# Nanobody mutations against a Eubacteriales cupin domain-containing protein

The target was a cupin domain-containing protein from Eubacteriales.

Target sequence: MNYIYGKDLTSALDSEYRVYLCGNLKKPQDLKYIHDEKNEMGISHYRKFTADIPHLHTQALEYNYLISGSSKILILDTGEEFVFEEGSIFVIPPMTKYASKHLADTKILFFKSPGGNDKQLIEVDDKVSKWLSAW

Starting nanobody, numbered sequentially along the chain: QVQLVESGGGMVQPGGSLRLSCAASGFTFSEYFMSWVRRAPGKGPEWVSVISPNGDDTSYADSVEGRFTISRDNAKNTLYLQMNSLKPEDTALYYCARGVSGYTGVTGYWGQGTQVTVSS

The predicted pose of the binder on its target:
């Protein structure tokens, strides 16, 4: 039986903006996580307004459940923008170039299948950079 | 006019450390992703690292991950690269660049570079 107690998770999230719950991490993590060779799960806690580095995943389907707060997702190839709030779930397919930003106090549970690092960073122009600089 | 001025390069033995700085002016520094790019002798530019505008999200090339740390001080308009466990392969001219990466030409703004030499 593999588990993480809630108080240990809460304590880890107090000092880290991202904590992995399941996966096969190359780097050690202080919080003991559930080993999973196929999948990866974690929580991101954005304590302040945060823009993520634009990227795509070459293989992974990325499921995101918005525990609290709000996120904006910009699909770079289409220009389509999504605004997600607490309770929303969205799935980002592989090979999707996107930019994202999150209001302060946003928490997201993410699940990637397959797990592991398949992220490719995406260069963006000044228009997208400015979009990322504020909500 | 956008200006980026790198400093902190030098000679160091393998296993040593250096801290690079980049002073930025001519734009609202806190609004932009910032990157480090390096050019080894006889090689093209190689992306090293990127940091988000508020400093919370970072990413590194596989060759430097675990050894280098990018950071920024938006109050001082300064970008940093802490380089630990340096190897001869890290010998290069290191550039500060505005944007996620400097290799596509989209950013267009690089400094003059600071030389890092790792040799015994």
């Amino acid at each position: 039986m593999n588990y993480i107690y809630g108080k240990d998770l809460t304590s880890a999230l107090d000092s880290e903006y991202r904590v992995y719950l399941c996966g096969n991490l190359k780097k050690p993590q202080d919080l003991k996580y559930i080993h999973d060779e196929k999948n990866e799960m974690g929580i991101s806690h954005y304590r302040k307004f945060t823009a993520d580095i634009p990227h795509l995943h070459t293989q992974a389907l990325e499921y995101n459940y918005l525990i609290s707060g709000s996120s904006k997702i910009l699909i770079l190839d289409t220009g389509e923008e999504f605004v997600f709030e607490e309770g929303s779930i969205f799935v980002i397919p592989p090979m999707t170039k996107y930019a994202s930003k999150h209001l302060a106090d946003t928490k997201i549970l993410f699940f990637k299948s397959p797990g592991g690092n398949d992220k490719q960073l995406i260069e963006v122009d000044d228009k997208v950079s400015k979009w990322l600089s504020a909500w | 006019q956008v200006q980026l001025v790198e400093s902190g390069g030098g000679m160091v033995q393998p296993g040593g450390s250096l801290r690079l700085s980049c002073a930025a002016s001519g734009f609202t520094f806190s609004e932009y992703f910032m990157s480090w790019v390096r050019r080894a002798p006889g090689k093209g530019p190689e992306w090293v690292s990127v940091i988000s505008p508020n400093g919370d999200d970072t990413s590194y090339a596989d060759s430097v991950e675990g050894r280098f740390t990018i950071s920024r001080d938006n109050a001082k308009n300064t970008l940093y690269l802490q380089m630990n466990s340096l190897k001869p392969e890290d010998t290069a001219l290191y550039y500060c660049a505005r944007g996620v990466s400097g290799y596509t030409g989209v950013t267009g703004y690089w400094g003059q570079g600071t030389q890092v030499t790792v040799s015994s």

All structures here were predicted, and every statement about binding was computed from them rather than measured.

## Ser30Asp

The first design put aspartate in place of Ser30, a CDR1 residue with no consistent contact with the target. The mutation was predicted to destabilize the complex, and the starting nanobody remained the incumbent. The variant could not be placed reliably on the target, so contacts did not explain the loss.

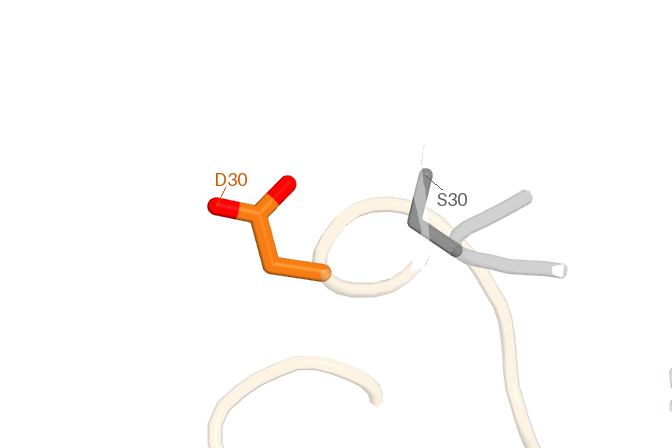
Ser30Asp, with the old side chain in gray and the new one in orange; target residues, blue in close-ups, were too distant to be drawn. Here and below, any dashes link polar atoms that lie close in one sampled model; the text counts only contacts that most of the models share.

## Asp57Ile and Ser101Glu

Asp57 in CDR2 lay against target Ile53 and hydrogen-bonded to its backbone, close to the like charge of target Asp52. Ser101 in CDR3 made a backbone hydrogen bond to target Glu123. Changing them to isoleucine and glutamate, respectively, was computed to be highly unfavorable.

No dependable binding mode emerged. Isoleucine has no side-chain hydrogen-bonding group, and the glutamate may have been repelled by target Glu123, but the two effects could not be separated.

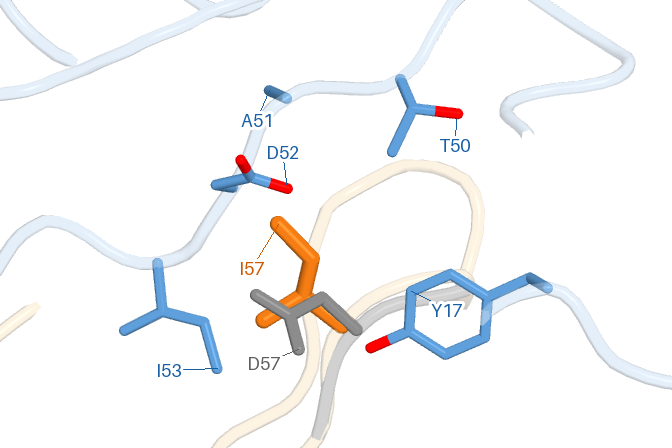
Asp57Ile, overlaid on the incumbent's pose, beside target Tyr17, Asp52 and Ile53.

## Val100Trp

Val100 in CDR3, which rested against target Glu123, became tryptophan. Predicted binding was reduced.

The indole reached target Ile53 and Leu121 and hydrogen-bonded to the backbone of target Ile122. Meanwhile, binder Asp56 lost its salt bridge with target Lys48. Making room for the large ring may have disturbed the fit elsewhere by more than the local contacts repaid.

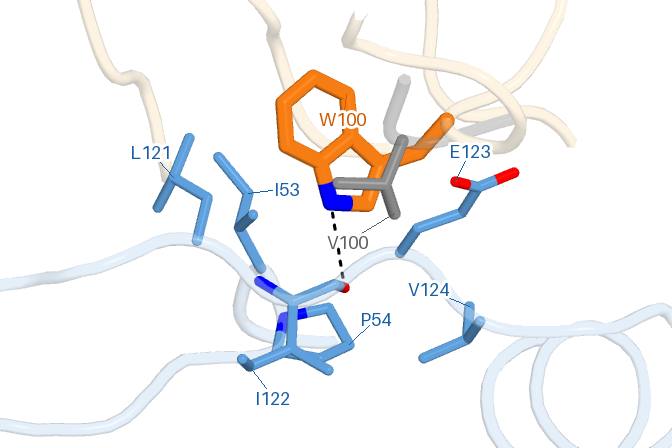
Val100Trp among target Ile53, Leu121, Ile122 and Glu123.

## Asp57Tyr

This design changed only binder Asp57, the neighbor of target Asp52 and hydrogen-bond partner of the target Ile53 backbone. Tyrosine there was predicted to be very damaging.

Its contacts were unknown, because the nanobody's placement was uncertain. Removing the negative charge was evidently not enough, and the aromatic ring may have been too bulky beside this target loop.

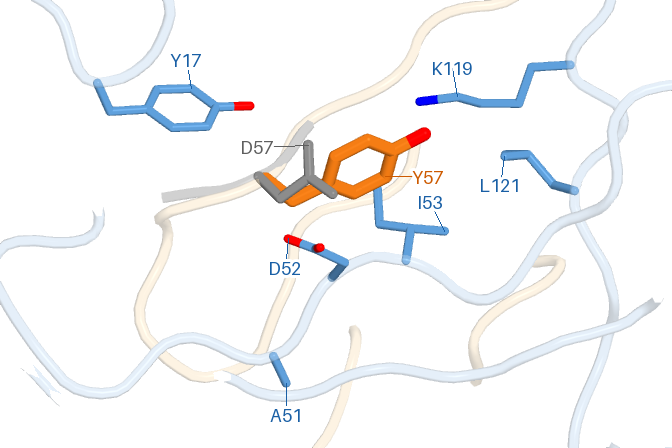
Asp57Tyr, superimposed on the incumbent's pose, with target Tyr17, Asp52, Ile53 and Lys119.

## Val100Met and Val106Asp

Two CDR3 valines that both touched target Glu123 were replaced, Val100 by methionine and Val106 by aspartate. The pair was predicted to destabilize the complex severely.

The model gave no trustworthy arrangement of the two proteins. A new carboxylate near target Glu123 was a plausible liability, although the longer, more flexible methionine could also have contributed.

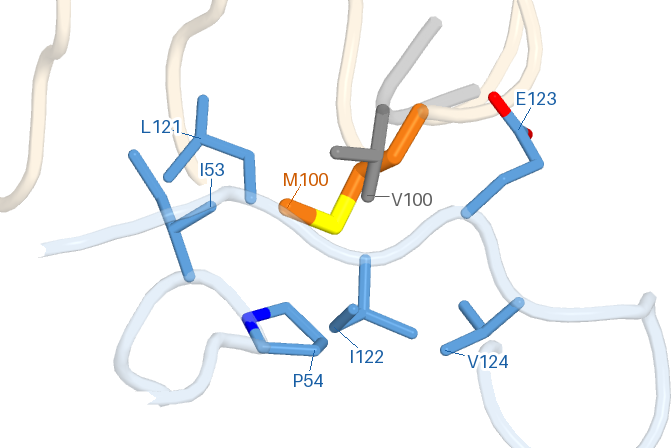
Val100Met, laid onto the incumbent's pose, near target Ile53, Pro54, Leu121 and Glu123.

## Ser101Leu

Leucine replaced CDR3 Ser101, whose backbone hydrogen-bonded to target Glu123. Predicted binding was greatly improved, and this design became the incumbent.

Leu101 kept the backbone bond and added side-chain contact with target Glu123, while binder Gly102 gained its own backbone hydrogen bond to that residue. Glutamate has a nonpolar stem beneath its charged tip. Leucine probably covered some of that surface and helped settle CDR3 where its backbone could bond well.

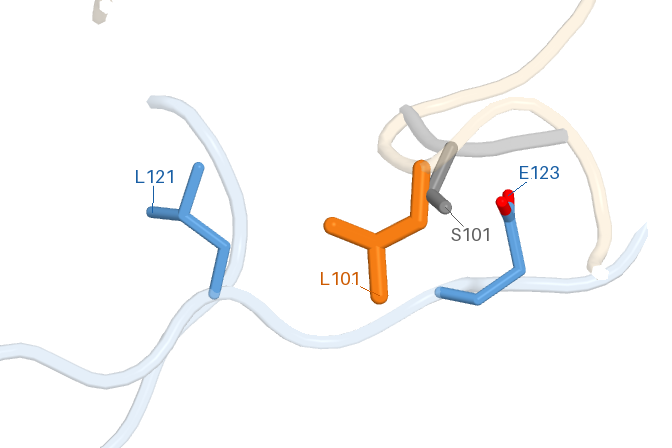
Ser101Leu next to target Leu121 and Glu123.

## Glu31Asp and Leu101Pro

In the new incumbent, Glu31 in CDR1 leaned on Lys130 and Ser133 of a target helix, and binder Leu101 held target Glu123 through both side chain and backbone. Shortening the former to aspartate and turning the latter into proline was predicted to be very harmful.

The nanobody shifted on the target. Its Asp31 retained only target Ser133, and Pro101 merely grazed target Leu121 and Glu123. Binder Val100 lost its contacts with target Leu121 and Ile122 and its backbone bond to Glu123. A new salt bridge from binder Asp62 to target Lys26 did not compensate. Proline lacks an amide hydrogen and constrains the backbone, which likely disrupted CDR3, though Glu31Asp may have shared the blame.

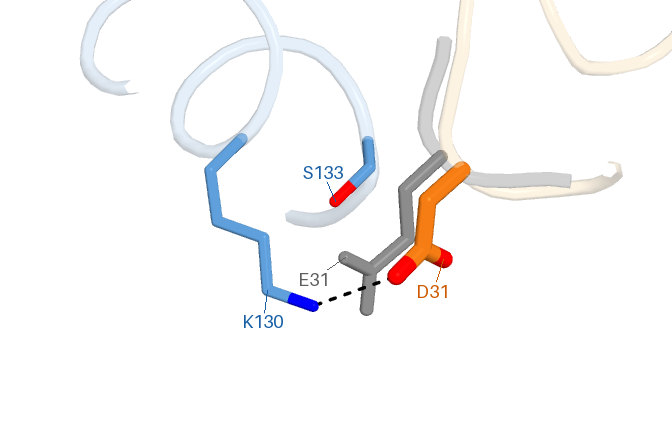
Glu31Asp alongside target Lys130 and Ser133.

## Asn54Asp

Asn54 in CDR2, hydrogen-bonded to the backbone of target Phe49, was exchanged for aspartate. The mutation was computed to be strongly unfavorable.

The variant had no well-defined position on the target. The two side chains are similar in shape, but aspartate is charged and normally cannot donate a hydrogen bond, so the target backbone probably needed a donor here.

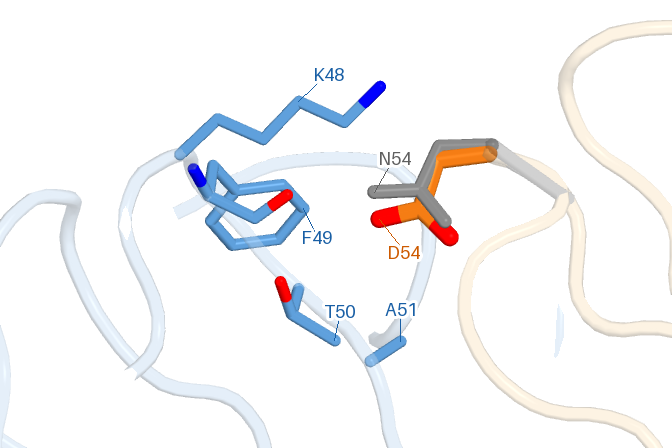
Asn54Asp, overlaid on the incumbent's pose, with target Lys48, Phe49, Thr50 and Ala51.

## Asp56Asn and Asp57Ser

In CDR2, Asp56 became asparagine and Asp57 became serine. Asp56 had formed a salt bridge with target Lys48. Asp57 had touched target Ile53 and hydrogen-bonded to its backbone and to target Tyr17, while still sitting near target Asp52. Together the mutations were predicted to be advantageous, and both were carried forward with Ser101Leu as the new incumbent.

Asn56 traded the salt bridge for a hydrogen bond to the target Phe49 backbone and contact with target Thr50. Ser57 bonded to the backbone of target Ala51 and stayed against Ile53. At the target helix, binder Glu31 gained a backbone bond to Ser129 and binder Pro53 met Ser133, although binder Tyr32 lost touch with Ser129. Compact, neutral polar groups probably suited the target loop's backbone while relieving repulsion from its Asp52. Neither mutation was tested alone.

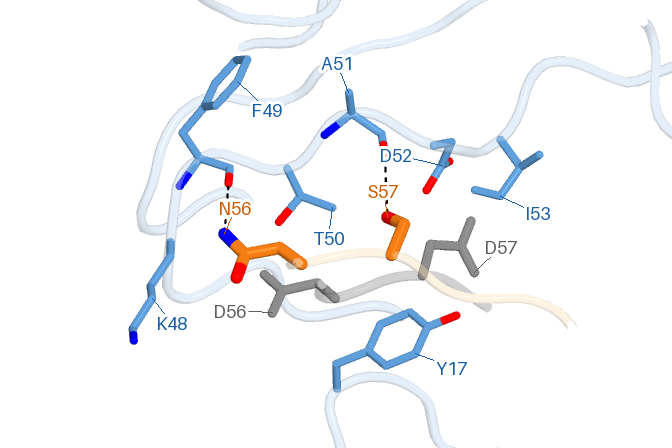
Asp56Asn and Asp57Ser beside target Tyr17 and the stretch from Lys48 to Ile53.

## Tyr32Trp and Phe33Trp

Two adjacent CDR1 aromatics became tryptophans. Tyr32 had contacted target Asp126, while Phe33 had nestled against target Ile53, Pro54 and Leu132 and made a backbone hydrogen bond to target Ser129. Predicted binding was sharply reduced.

Trp32 touched target Asp126 and Ser129. Trp33 spread across target Ala51, Asp52, Ile53, Ser129 and Leu132, but gave up Pro54 and the backbone bond. Binder Glu31, Asn56 and Ser57 also lost their packing against target Ser133, Thr50 and Ile53, respectively. The larger rings may have wedged their neighbors away from the surface.

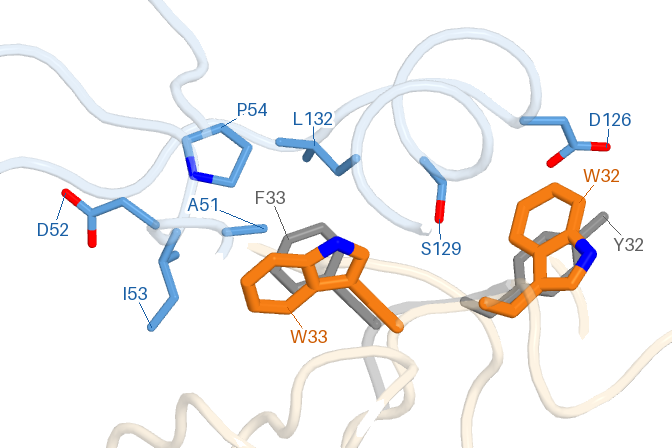
Tyr32Trp and Phe33Trp with target Ile53, Pro54, Asp126, Ser129 and Leu132.

## Ser52Val

Ser52 in CDR2 only brushed target Ala51 and Ile53. Replacing it with valine was predicted to be harmful.

Val52 made contact with target Ile53, and binder Phe33 gained contact with target Val124 and Ser129. However, binder Asn56 no longer rested on target Thr50, nor binder Ser57 on target Ile53. The branched side chain seemed to gain its contact at the expense of the rest of CDR2.

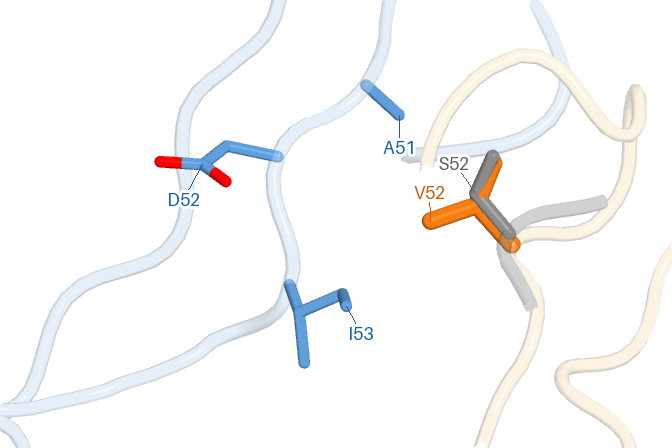
Ser52Val facing target Ala51, Asp52 and Ile53.

## Tyr32Trp and Ser57Phe

Tryptophan again replaced binder Tyr32, next to target Asp126. This time phenylalanine also replaced binder Ser57, which had bonded to the target Ala51 backbone and touched Ile53. The combination was predicted to be highly damaging.

Trp32 lay against target Asp125, Asp126 and Ser129, Phe57 lay against target Tyr17, Thr50 and Ile53, and binder Val100 reached target Val124. Yet the hydrogen bond from position 57 disappeared, as did the salt bridge between binder Arg98 and target Asp126. Added aromatic surface was apparently a poor substitute for these polar interactions.

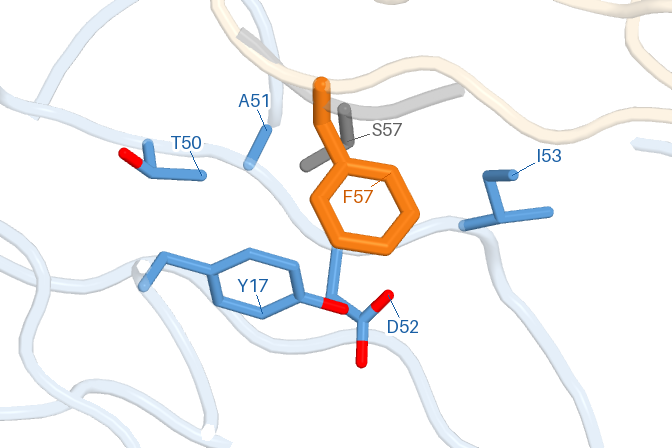
Ser57Phe with target Tyr17, Thr50, Ala51 and Ile53.

## Gly99Arg

Arginine was introduced at Gly99 in CDR3, which had only marginal contact with target Glu123. This mutation was predicted to destabilize the complex greatly.

Arg99 did form a salt bridge with target Glu123, but binder Gly102 lost its backbone bond to that glutamate, and binder Val100 lost contact with target Ile122. Glycine's small size or backbone freedom may have been necessary for the loop to sit properly.

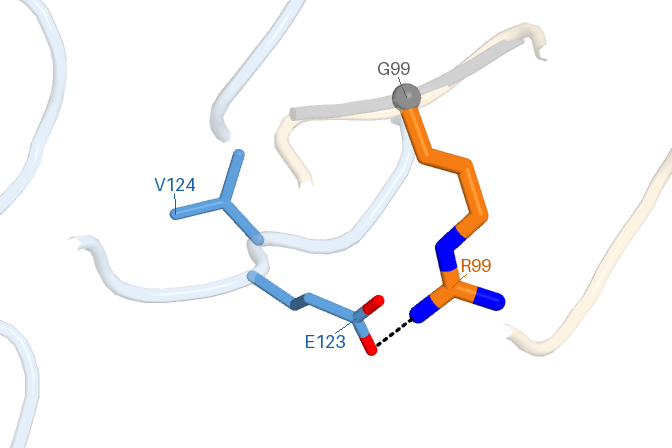
Gly99Arg near target Glu123 and Val124.

## Tyr32Lys and Val50Met

CDR1 Tyr32, in contact with target Asp126, became lysine, and CDR2 Val50, in contact with target Ile53, became methionine. The design was computed to be very unfavorable.

No reliable bound structure was obtained, leaving no evidence that the lysine paired with target Asp126. Loss of the aromatic ring and crowding at target Ile53 were both possible causes.

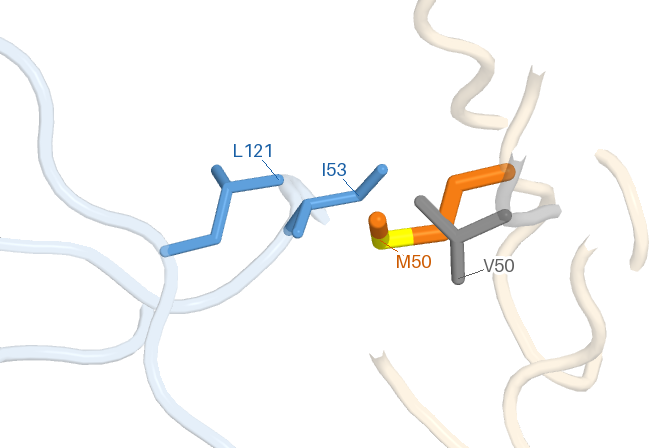
Val50Met beside target Ile53 and Leu121.

## Ser57Asn and Val100Thr

Asparagine replaced binder Ser57, the partner of target Ala51 and Ile53. Threonine replaced binder Val100, which in this incumbent lay along target Leu121, Ile122 and Glu123 and made a backbone bond to Glu123. Predicted binding fell steeply.

Asn57 reproduced serine's contacts, though binder Asn56 lost target Thr50. Thr100 kept the backbone bond, touched target Pro54, and added hydrogen bonds to target Glu123 and the Ile122 backbone. Binder Leu101 also reached target Ile122, but valine's nonpolar contacts were gone. Burying a hydroxyl may have cost more than its bonds returned, and the larger Asn57 may have nudged CDR2.

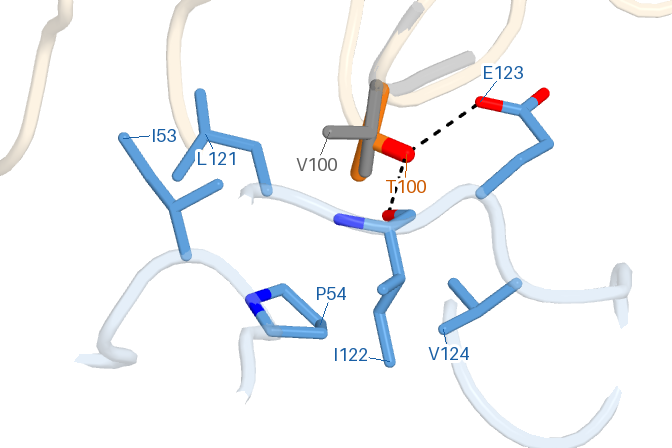
Val100Thr among target Pro54, Leu121, Ile122 and Glu123.

## Val100Leu and Thr107Leu

Leucines were placed at two CDR3 positions: Val100, which ran along target Leu121 to Glu123, and Thr107, which skimmed target Val124 and Asp126. The pair was predicted to be severely harmful.

Leu100 kept its contact and backbone bond with target Glu123 but met target Ile53 and Pro54 instead of Leu121 and Ile122. Leu107 found no lasting partner, and binder Gly102 lost its bond to target Glu123. The longer side chain at position 100 may have displaced the loop, although an effect of Thr107Leu could not be excluded.

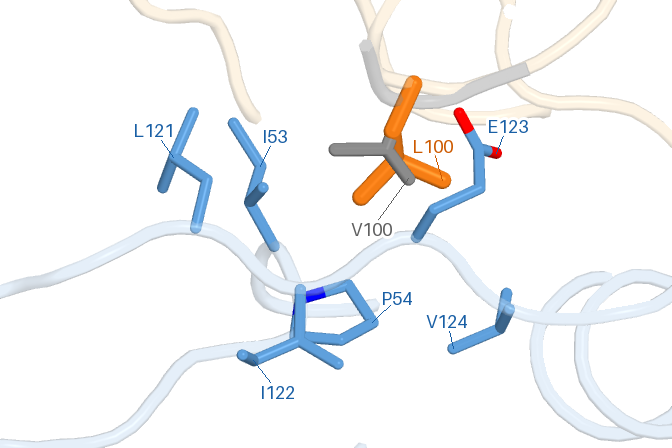
Val100Leu with target Ile53, Pro54, Leu121, Ile122 and Glu123.

## Asp56Asn, Asp57Ser and Ser101Leu together

The best design overall carried these three mutations. Its predicted binding was much better than that of the starting nanobody, and its interface was modelled with confidence.

Final sequence: QVQLVESGGGMVQPGGSLRLSCAASGFTFSEYFMSWVRRAPGKGPEWVSVISPNGNSTSYADSVEGRFTISRDNAKNTLYLQMNSLKPEDTALYYCARGVLGYTGVTGYWGQGTQVTVSS

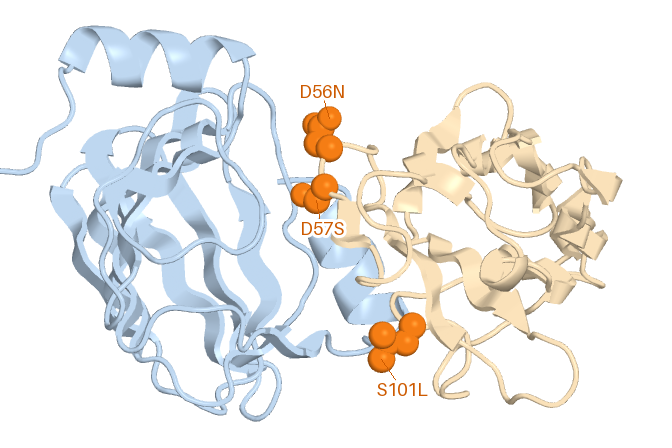
The whole final complex, with the target in pale blue, the nanobody in pale orange and the mutated side chains as orange spheres.

## What the predictions favored

Along target Leu121 to Glu123, the predictions favored a CDR3 with glycine at 99, valine at 100 and a nonpolar leucine at 101, with the backbone of positions 100 to 102 bonding to target Glu123. Along the target loop from Phe49 to Ile53, they favored compact, neutral hydrogen-bonding side chains in CDR2: Asn54, Asn56 and Ser57, with a small serine at 52.

Binder Phe33, Val50 and Trp47 supplied hydrophobic contact with a surface formed by target Ile53, Pro54, Leu121 and Leu132. Binder Glu31, Tyr32 and Pro53 lined the target helix, and salt bridges joined binder Arg98 to target Asp126 and binder Glu65 to target Lys27.

The predictions argued against new acidic residues, especially at binder position 54, and against extra bulk at 52, 57, 99 and 100. Tryptophan at 32 or 33, threonine at 100 and proline at 101 also fared poorly, though only paired mutations tested them. Extra contacts, even a salt bridge, generally did not improve predicted binding when they unseated neighboring residues.